A nanobody at the surface of an Electrophorus galectin

The target is a galectin from Electrophorus, possibly a single domain of it. Galectins bind β-galactoside sugars in a shallow groove across a β-sheet.

Target sequence: MNGVVVQNMSFKAGQTLTVKGVPSIDSTNFAINVGNSSEDLALHINPRFDAHGDQQAVVCNSFQGGNWCQEHREGGFPFKQGEDFKIQITFNSEEFRIILPDGSEIHFPNRTGGKKYKYMHFEGEARIYSIEIK

Starting nanobody: QVQLQESGGGLVQAGGSLRLSCAASGSTFSTYDMGWYRQAPGKLRELVAAILSDGRIRYADSVKGRFTISRDNAKNTVYLQMNSLKAEDTAVYYCNALRLRGGRFSNYWGQGTQVTVSS

This is the structural model for those sequences.
Amino acid sequence: MNGVVVQNMSFKAGQTLTVKGVPSIDSTNFAINVGNSSEDLALHINPRFDAHGDQQAVVCNSFQGGNWCQEHREGGFPFKQGEDFKIQITFNSEEFRIILPDGSEIHFPNRTGGKKYKYMHFEGEARIYSIEIK
Amino acid sequence: QVQLQESGGGLVQAGGSLRLSCAASGSTFSTYDMGWYRQAPGKLRELVAAILSDGRIRYADSVKGRFTISRDNAKNTVYLQMNSLKAEDTAVYYCNALRLRGGRFSNYWGQGTQVTVSS
């Protein structure tokens, strides 16, 4: 129910963050967050089964100064309630590259240009069972 | 924290109308995305309508043109006007309040109100 927070574990440009989980059978949405703190997110990835007025959409954004920035919406929705997923994330100073379970990609700007992020936060109706940075 | 209480459910003839209300207690109602969901026996809960904190409104295809969602931030209340009701609208209707802040979910559900549409 409550999210998982990882602090003081560096995610550096060029590394790959691999997240594996399973959305609950009645999941409405879940989120993967990368940044510097709960108030400073370089990347928010929010698969929405049925939430915030969206159905089957992956919404990406950043969170700065207490405010969400411009939403980024792309492609399909390769998630199913009750089925395992794997999401892989890498970045450089210009963008995040997000690989979805079906191999499709989202490209989201690295708006702050950070080369290292020390805060990761997983929230919503999915059980995260593996988090790996290589 | 937000507590949500639905009201206005009941038994209604097909073709009739019903207005649901959801009263919210707690602070900062205007910052939440509000939604109505429904669950019929043996089915998963589904979105009916949502009204976002920024004013955007969304409807499920099955209710477009028949249902209207609105909110009154001064009264901390969200409404669902349901017209031209059909037997398939029979369900427990739930109010939902959801806010994302820094990736943190504040997600609250009401207890539900039964709507039964008789033919």
């Amino acid at each position: 129910m409550n999210g998982v927070v990882v602090q003081n574990m560096s995610f550096k440009a060029g590394q790959t963050l691999t997240v594996k989980g399973v959305p609950s059978i009645d999941s409405t949405n879940f989120a993967i967050n990368v940044g510097n703190s709960s108030e400073d997110l370089a990347l928010h990835i929010n698969p929405r089964f049925d939430a915030h007025g969206d159905q089957q959409a992956v919404v990406c954004n950043s969170f700065q100064g207490g405010n969400w920035c411009q939403e980024h919406r792309e492609g399909g929705f390769p998630f199913k309630q009750g089925e395992d997923f794997k999401i892989q994330i890498t970045f450089n100073s210009e963008e995040f590259r997000i690989i979805l379970p079906d191999g499709s990609e989202i490209h989201f700007p690295n708006r702050t240009g950070g080369k290292k992020y020390k805060y990761m936060h997983f929230e919503g109706e999915a059980r995260i069972y593996s988090i790996e940075i290589k | 924290q937000v507590q949500l209480q639905e009201s206005g459910g009941g038994l209604v003839q097909a073709g009739g109308s019903l207005r649901l209300s959801c009263a919210a207690s707690g602070s900062t109602f205007s910052t939440y995305d509000m939604g109505w969901y429904r669950q019929a026996p043996g089915k998963l809960r589904e979105l009916v309508a949502a009204i976002l904190s920024d004013g955007r409104i969304r409807y499920a295809d099955s209710v477009k043109g028949r249902f209207t969602i609105s909110r009154d931030n001064a009264k901390n209340t969200v409404y669902l006007q349901m017209n031209s009701l059909k037997a398939e609208d029979t369900a427990v209707y739930y109010c939902n309040a959801l806010r994302l802040r820094g990736g943190r979910f504040s997600n609250y559900w009401g207890q539900g109100t039964q709507v039964t549409v008789s033919s």

The site spans strands bearing the target's Asn33, His44, His121 and Glu123, and loops bearing Glu39, Asp50 to Gly53, and Trp68. Numbering runs sequentially along each chain, without an antibody scheme. All structures and binding changes described here are computed, and none has been confirmed by measurement. Each variant is compared with the working design, the best so far. Initially that is the starting nanobody, which has no reliable placement on the target.

L100Y, in the binder's CDR3, is predicted to be damaging. Neither leucine nor the larger, aromatic tyrosine gives a dependable pose, so contacts cannot explain the difference.

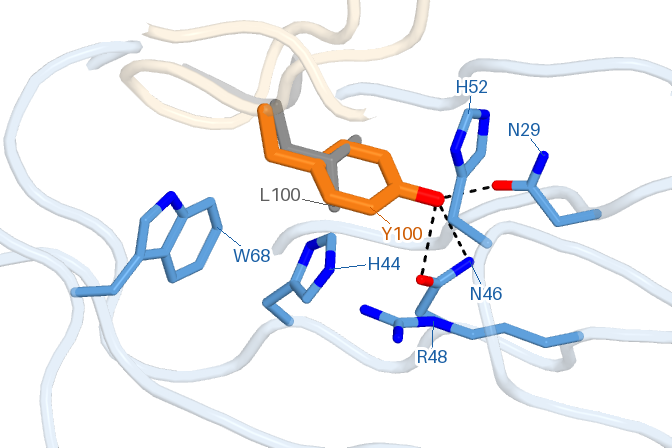
L100Y near the target's His44, His52 and Trp68, with the old side chain gray, the new one orange and target residues blue. Each close-up shows one of several predicted models, with close polar atoms joined by dashes; the text goes by what most predictions agree on, which may be fewer bonds.

D33E, in CDR1, ranks lower. The edit keeps the negative charge and adds one methylene, but the binding mode remains uncertain and the cause is unknown.

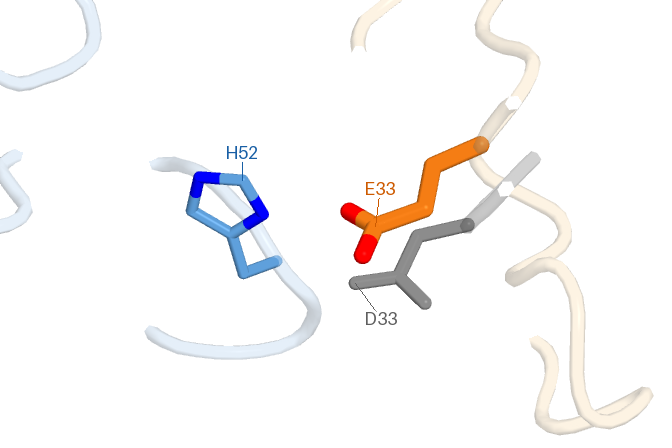
D33E beside the target's His52.

G103L, in CDR3, is computed to be unfavorable. Leucine adds bulk and restricts the backbone, though with no settled pose neither effect can be tied to a contact.

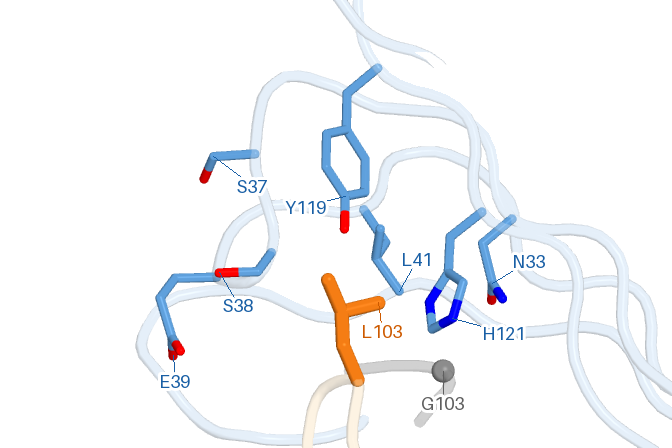
G103L near the target's Asn33, Glu39 and His121.

R56K, in CDR2, is predicted to be tolerated, with about the same rank. The positive charge is conserved and the placement stays unresolved. The starting sequence remains the working design.

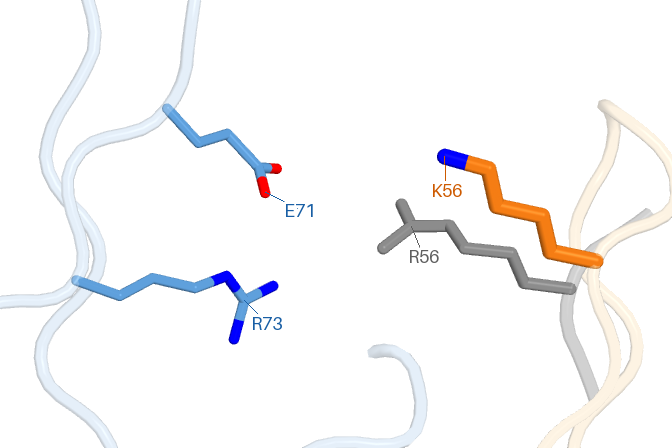
R56K with the target's Glu71 and Arg73.

L100D is predicted to be strongly advantageous, and a well-defined complex emerges. The binder's Asp100 hydrogen-bonds to the target's His44, packs against Trp68 and bonds to that tryptophan through its backbone. A short carboxylate plausibly suits this polar pocket as leucine and tyrosine do not. The edit is carried forward.

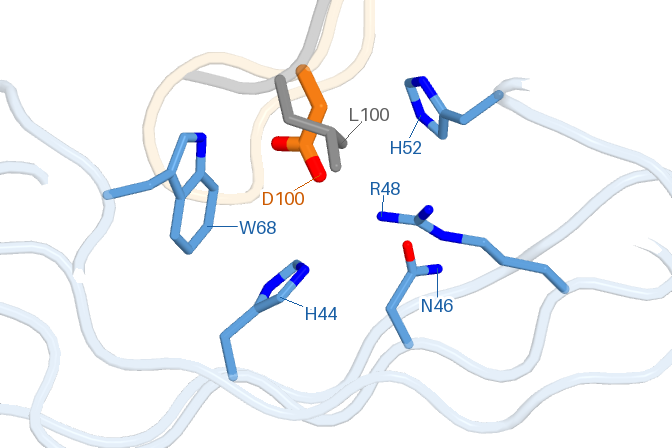
L100D among the target's His44, Asn46, Arg48 and Trp68.

G102V, in CDR3, ranks far lower. The glycine only grazes the target's Asn33, Ser38, Leu41, Phe63 and Trp68, and with valine the pose becomes unreliable. The loop probably needs glycine's small size or backbone freedom here.

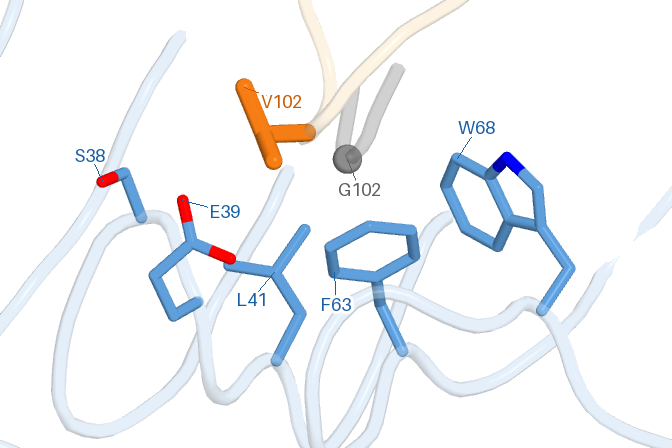
G102V near the target's Leu41, Phe63 and Trp68.

G103T is computed to be strongly unfavorable. The binder's Gly103 makes a backbone hydrogen bond to the target's Asn33, whereas threonine leaves no credible placement. Since leucine also ranks lower here, a side chain, polar or not, may crowd or distort the turn.

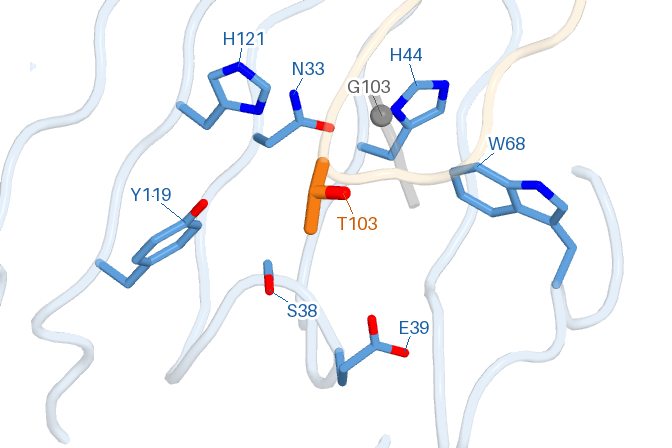
G103T laid onto the earlier design's pose, near the target's Asn33, Ser38 and His121.

R104H, also in CDR3, leaves the rank essentially unchanged. Arginine hydrogen-bonds to the target's Tyr119 and rests against His121, while histidine both rests against and bonds to His121. The binder's Gly103 loses its bond to Asn33 without evident net cost. The working design keeps arginine.

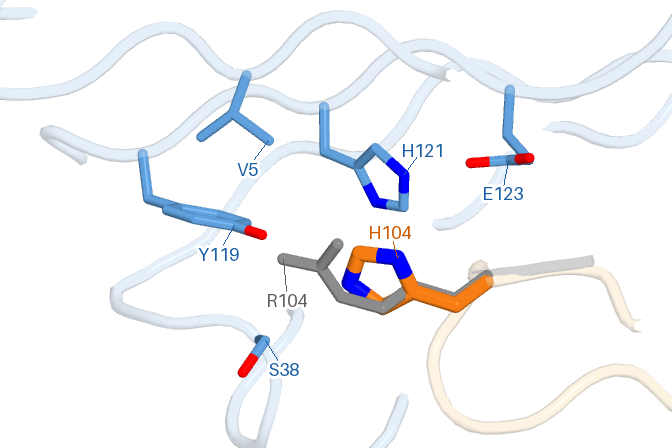
R104H with the target's Tyr119 and His121.

L98E, near the start of CDR3, ranks far higher and joins the working design. Leucine only packs against the target's His52. Glutamate keeps that contact, extends it to Ala51 and hydrogen-bonds to the His52 backbone, so it seems to offer both a packing surface and a well-placed acceptor.

The interface also adjusts elsewhere. The binder's Arg56 gains a salt bridge with the target's Glu71, its Phe105 gains a backbone bond to Glu123, and its Tyr37 switches from the backbone of Asp50 to the side chain. The binder's Leu47 and Gly103 give up backbone bonds to Asp50 and Asn33, respectively.

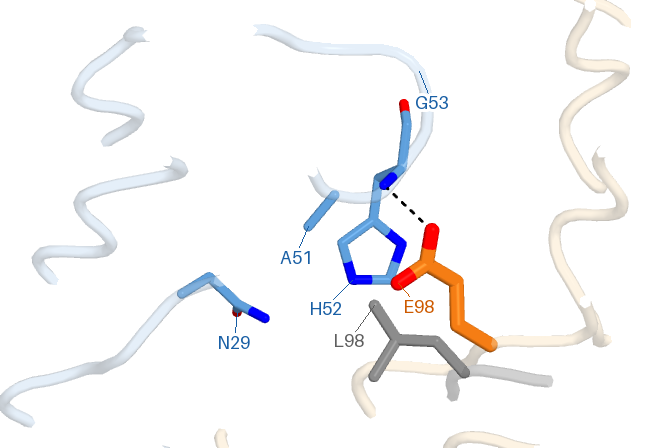
L98E against the target's Ala51, His52 and Gly53.

E98D is predicted to be severely damaging. Aspartate still touches the target's His52 but loses the backbone bond and the Ala51 contact. In the binder's framework, Tyr37 releases the target's Asp50 and Leu47 leaves Gly53. Charge alone is apparently insufficient without glutamate's reach.

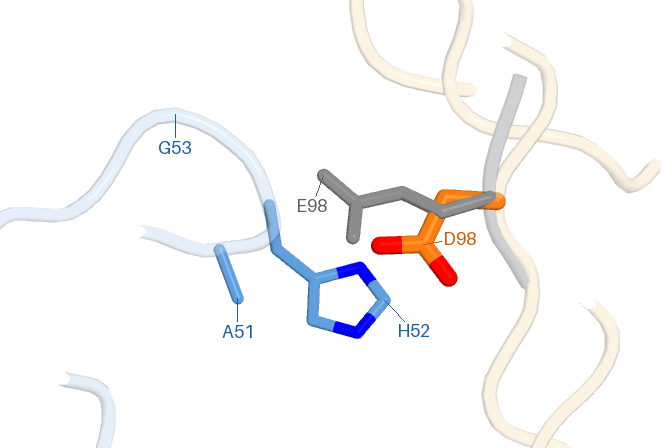
E98D beside the target's Ala51 and His52.

With E98H, the design ranks far lower. Histidine packs against the target's His52 and bonds to its side chain, but lacks glutamate's backbone bond and Ala51 contact. The binder's Tyr37 loses its bond to Asp50, and Arg56 and Arg101 lose salt bridges with Glu71 and Glu39. New contacts from the binder's Arg45, Leu47 and Asn107 to Asp26, Asp50 and Glu125 do not compensate, suggesting a shift to a poorer fit. Glutamate stays.

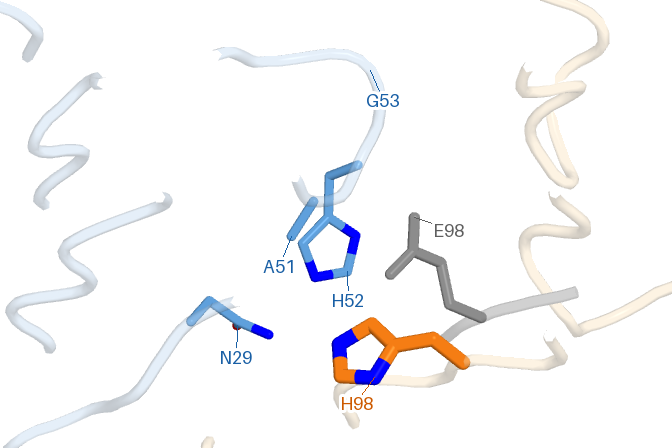
E98H near the target's Asn29, Ala51 and His52.

L52S, in CDR2, is computed to be highly unfavorable. The binder's Leu52 lies against the target's His52, and with serine the complex is no longer well defined. A small hydroxyl side chain probably cannot replace leucine's nonpolar cover for the histidine.

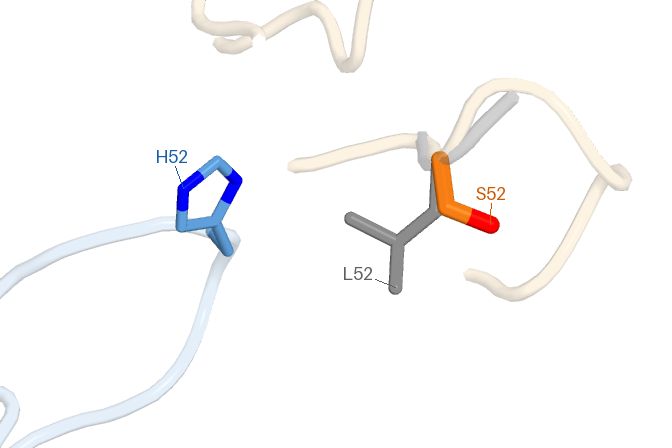
L52S laid onto the earlier design's pose, beside the target's His52.

N107K, toward the end of CDR3, is predicted to be advantageous. Asparagine has no persistent partner, whereas lysine hydrogen-bonds to the target's Thr28. The longer side chain likely brings a donor within range of the site's rim. Lysine is carried forward.

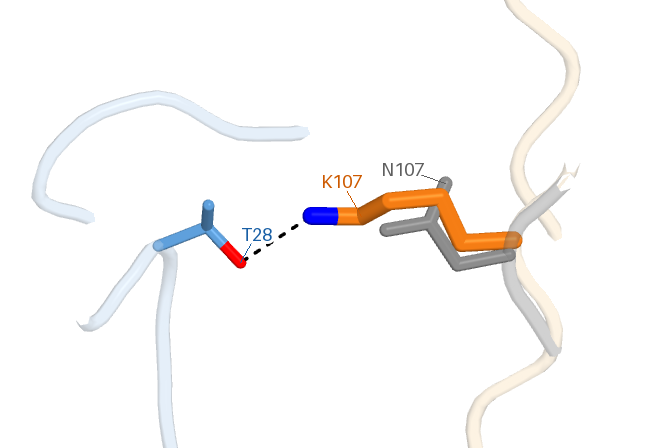
N107K with the target's Thr28.

R104V is predicted to be tolerated, ranking about level with the working design. Valine exchanges arginine's packing on the target's His121 for contact with Met1. Together with the histidine result, this suggests that the position depends on no particular partner. Arginine is retained.

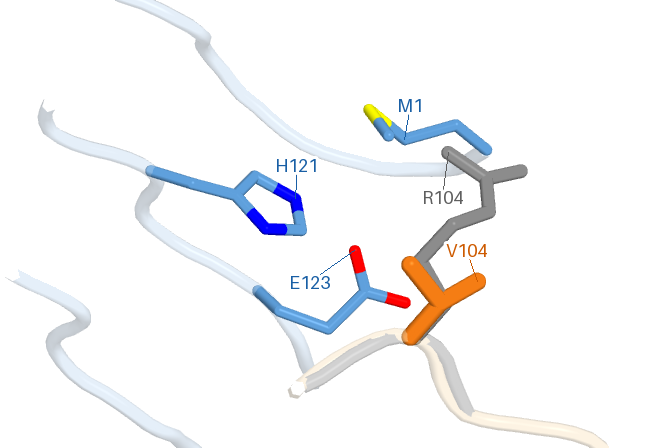
R104V near the target's Met1, His121 and Glu123.

R101P, in CDR3, is computed to be unfavorable. Arginine forms a salt bridge with the target's Glu39, while proline merely brushes Phe63 and Trp68. The binder's Asp100 loses its bond to His44 and its packing on Trp68, bonding to His52 instead, and the binder's Leu52 parts from that histidine. Proline thus appears both to remove a charge pair and to displace its neighbor.

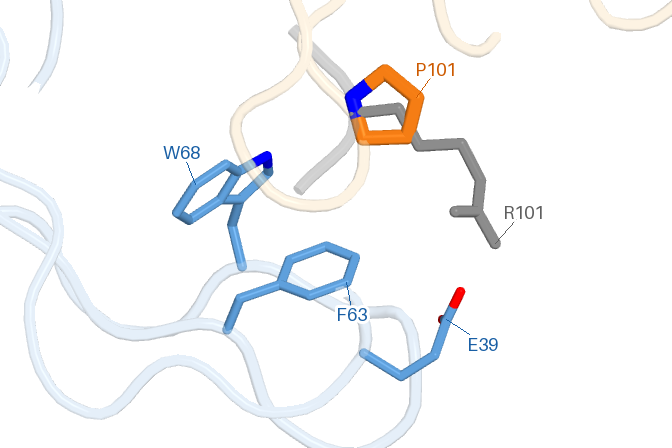
R101P with the target's Glu39, Phe63 and Trp68.

The best design overall carries L98E, L100D and N107K. It ranks far higher than the starting nanobody, and its interface is predicted with confidence.

Final sequence: QVQLQESGGGLVQAGGSLRLSCAASGSTFSTYDMGWYRQAPGKLRELVAAILSDGRIRYADSVKGRFTISRDNAKNTVYLQMNSLKAEDTAVYYCNAERDRGGRFSKYWGQGTQVTVSS

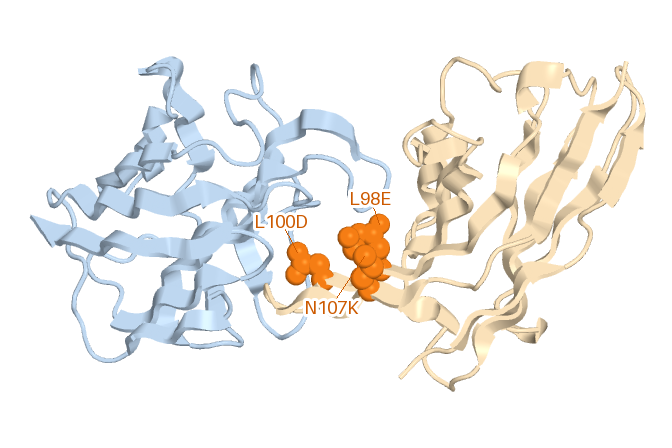
The whole final complex, with the target pale blue, the binder pale orange and side chains that differ from the start as orange spheres.

For this target, the predictions favor two acidic anchors in the binder's CDR3: a short Asp100 at the target's His44 and Trp68, and a longer Glu98 reaching the His52 backbone. That histidine is also engaged by the binder's nonpolar Leu52 and hydrogen-bonding Asp33. Around this center, they favor long basic side chains, with the binder's Arg101 pairing with Glu39 and its Lys107 reaching Thr28.

Other modelled contacts have less support from the edits. The binder's Arg56 and Arg58 pair with the target's Glu71 and Asp54, although both lie near the like-charged Arg73. Its Tyr37 holds Asp50, its Leu47 covers Gly53, and its Phe105 rests on Asn29 to Ala31, Glu123 and Gly124.

Binder position 104 appears permissive, whereas 102 and 103 seem best left as glycine. The predictions disfavor leucine or tyrosine at 100, leucine, aspartate or histidine at 98, proline at 101 and serine at 52.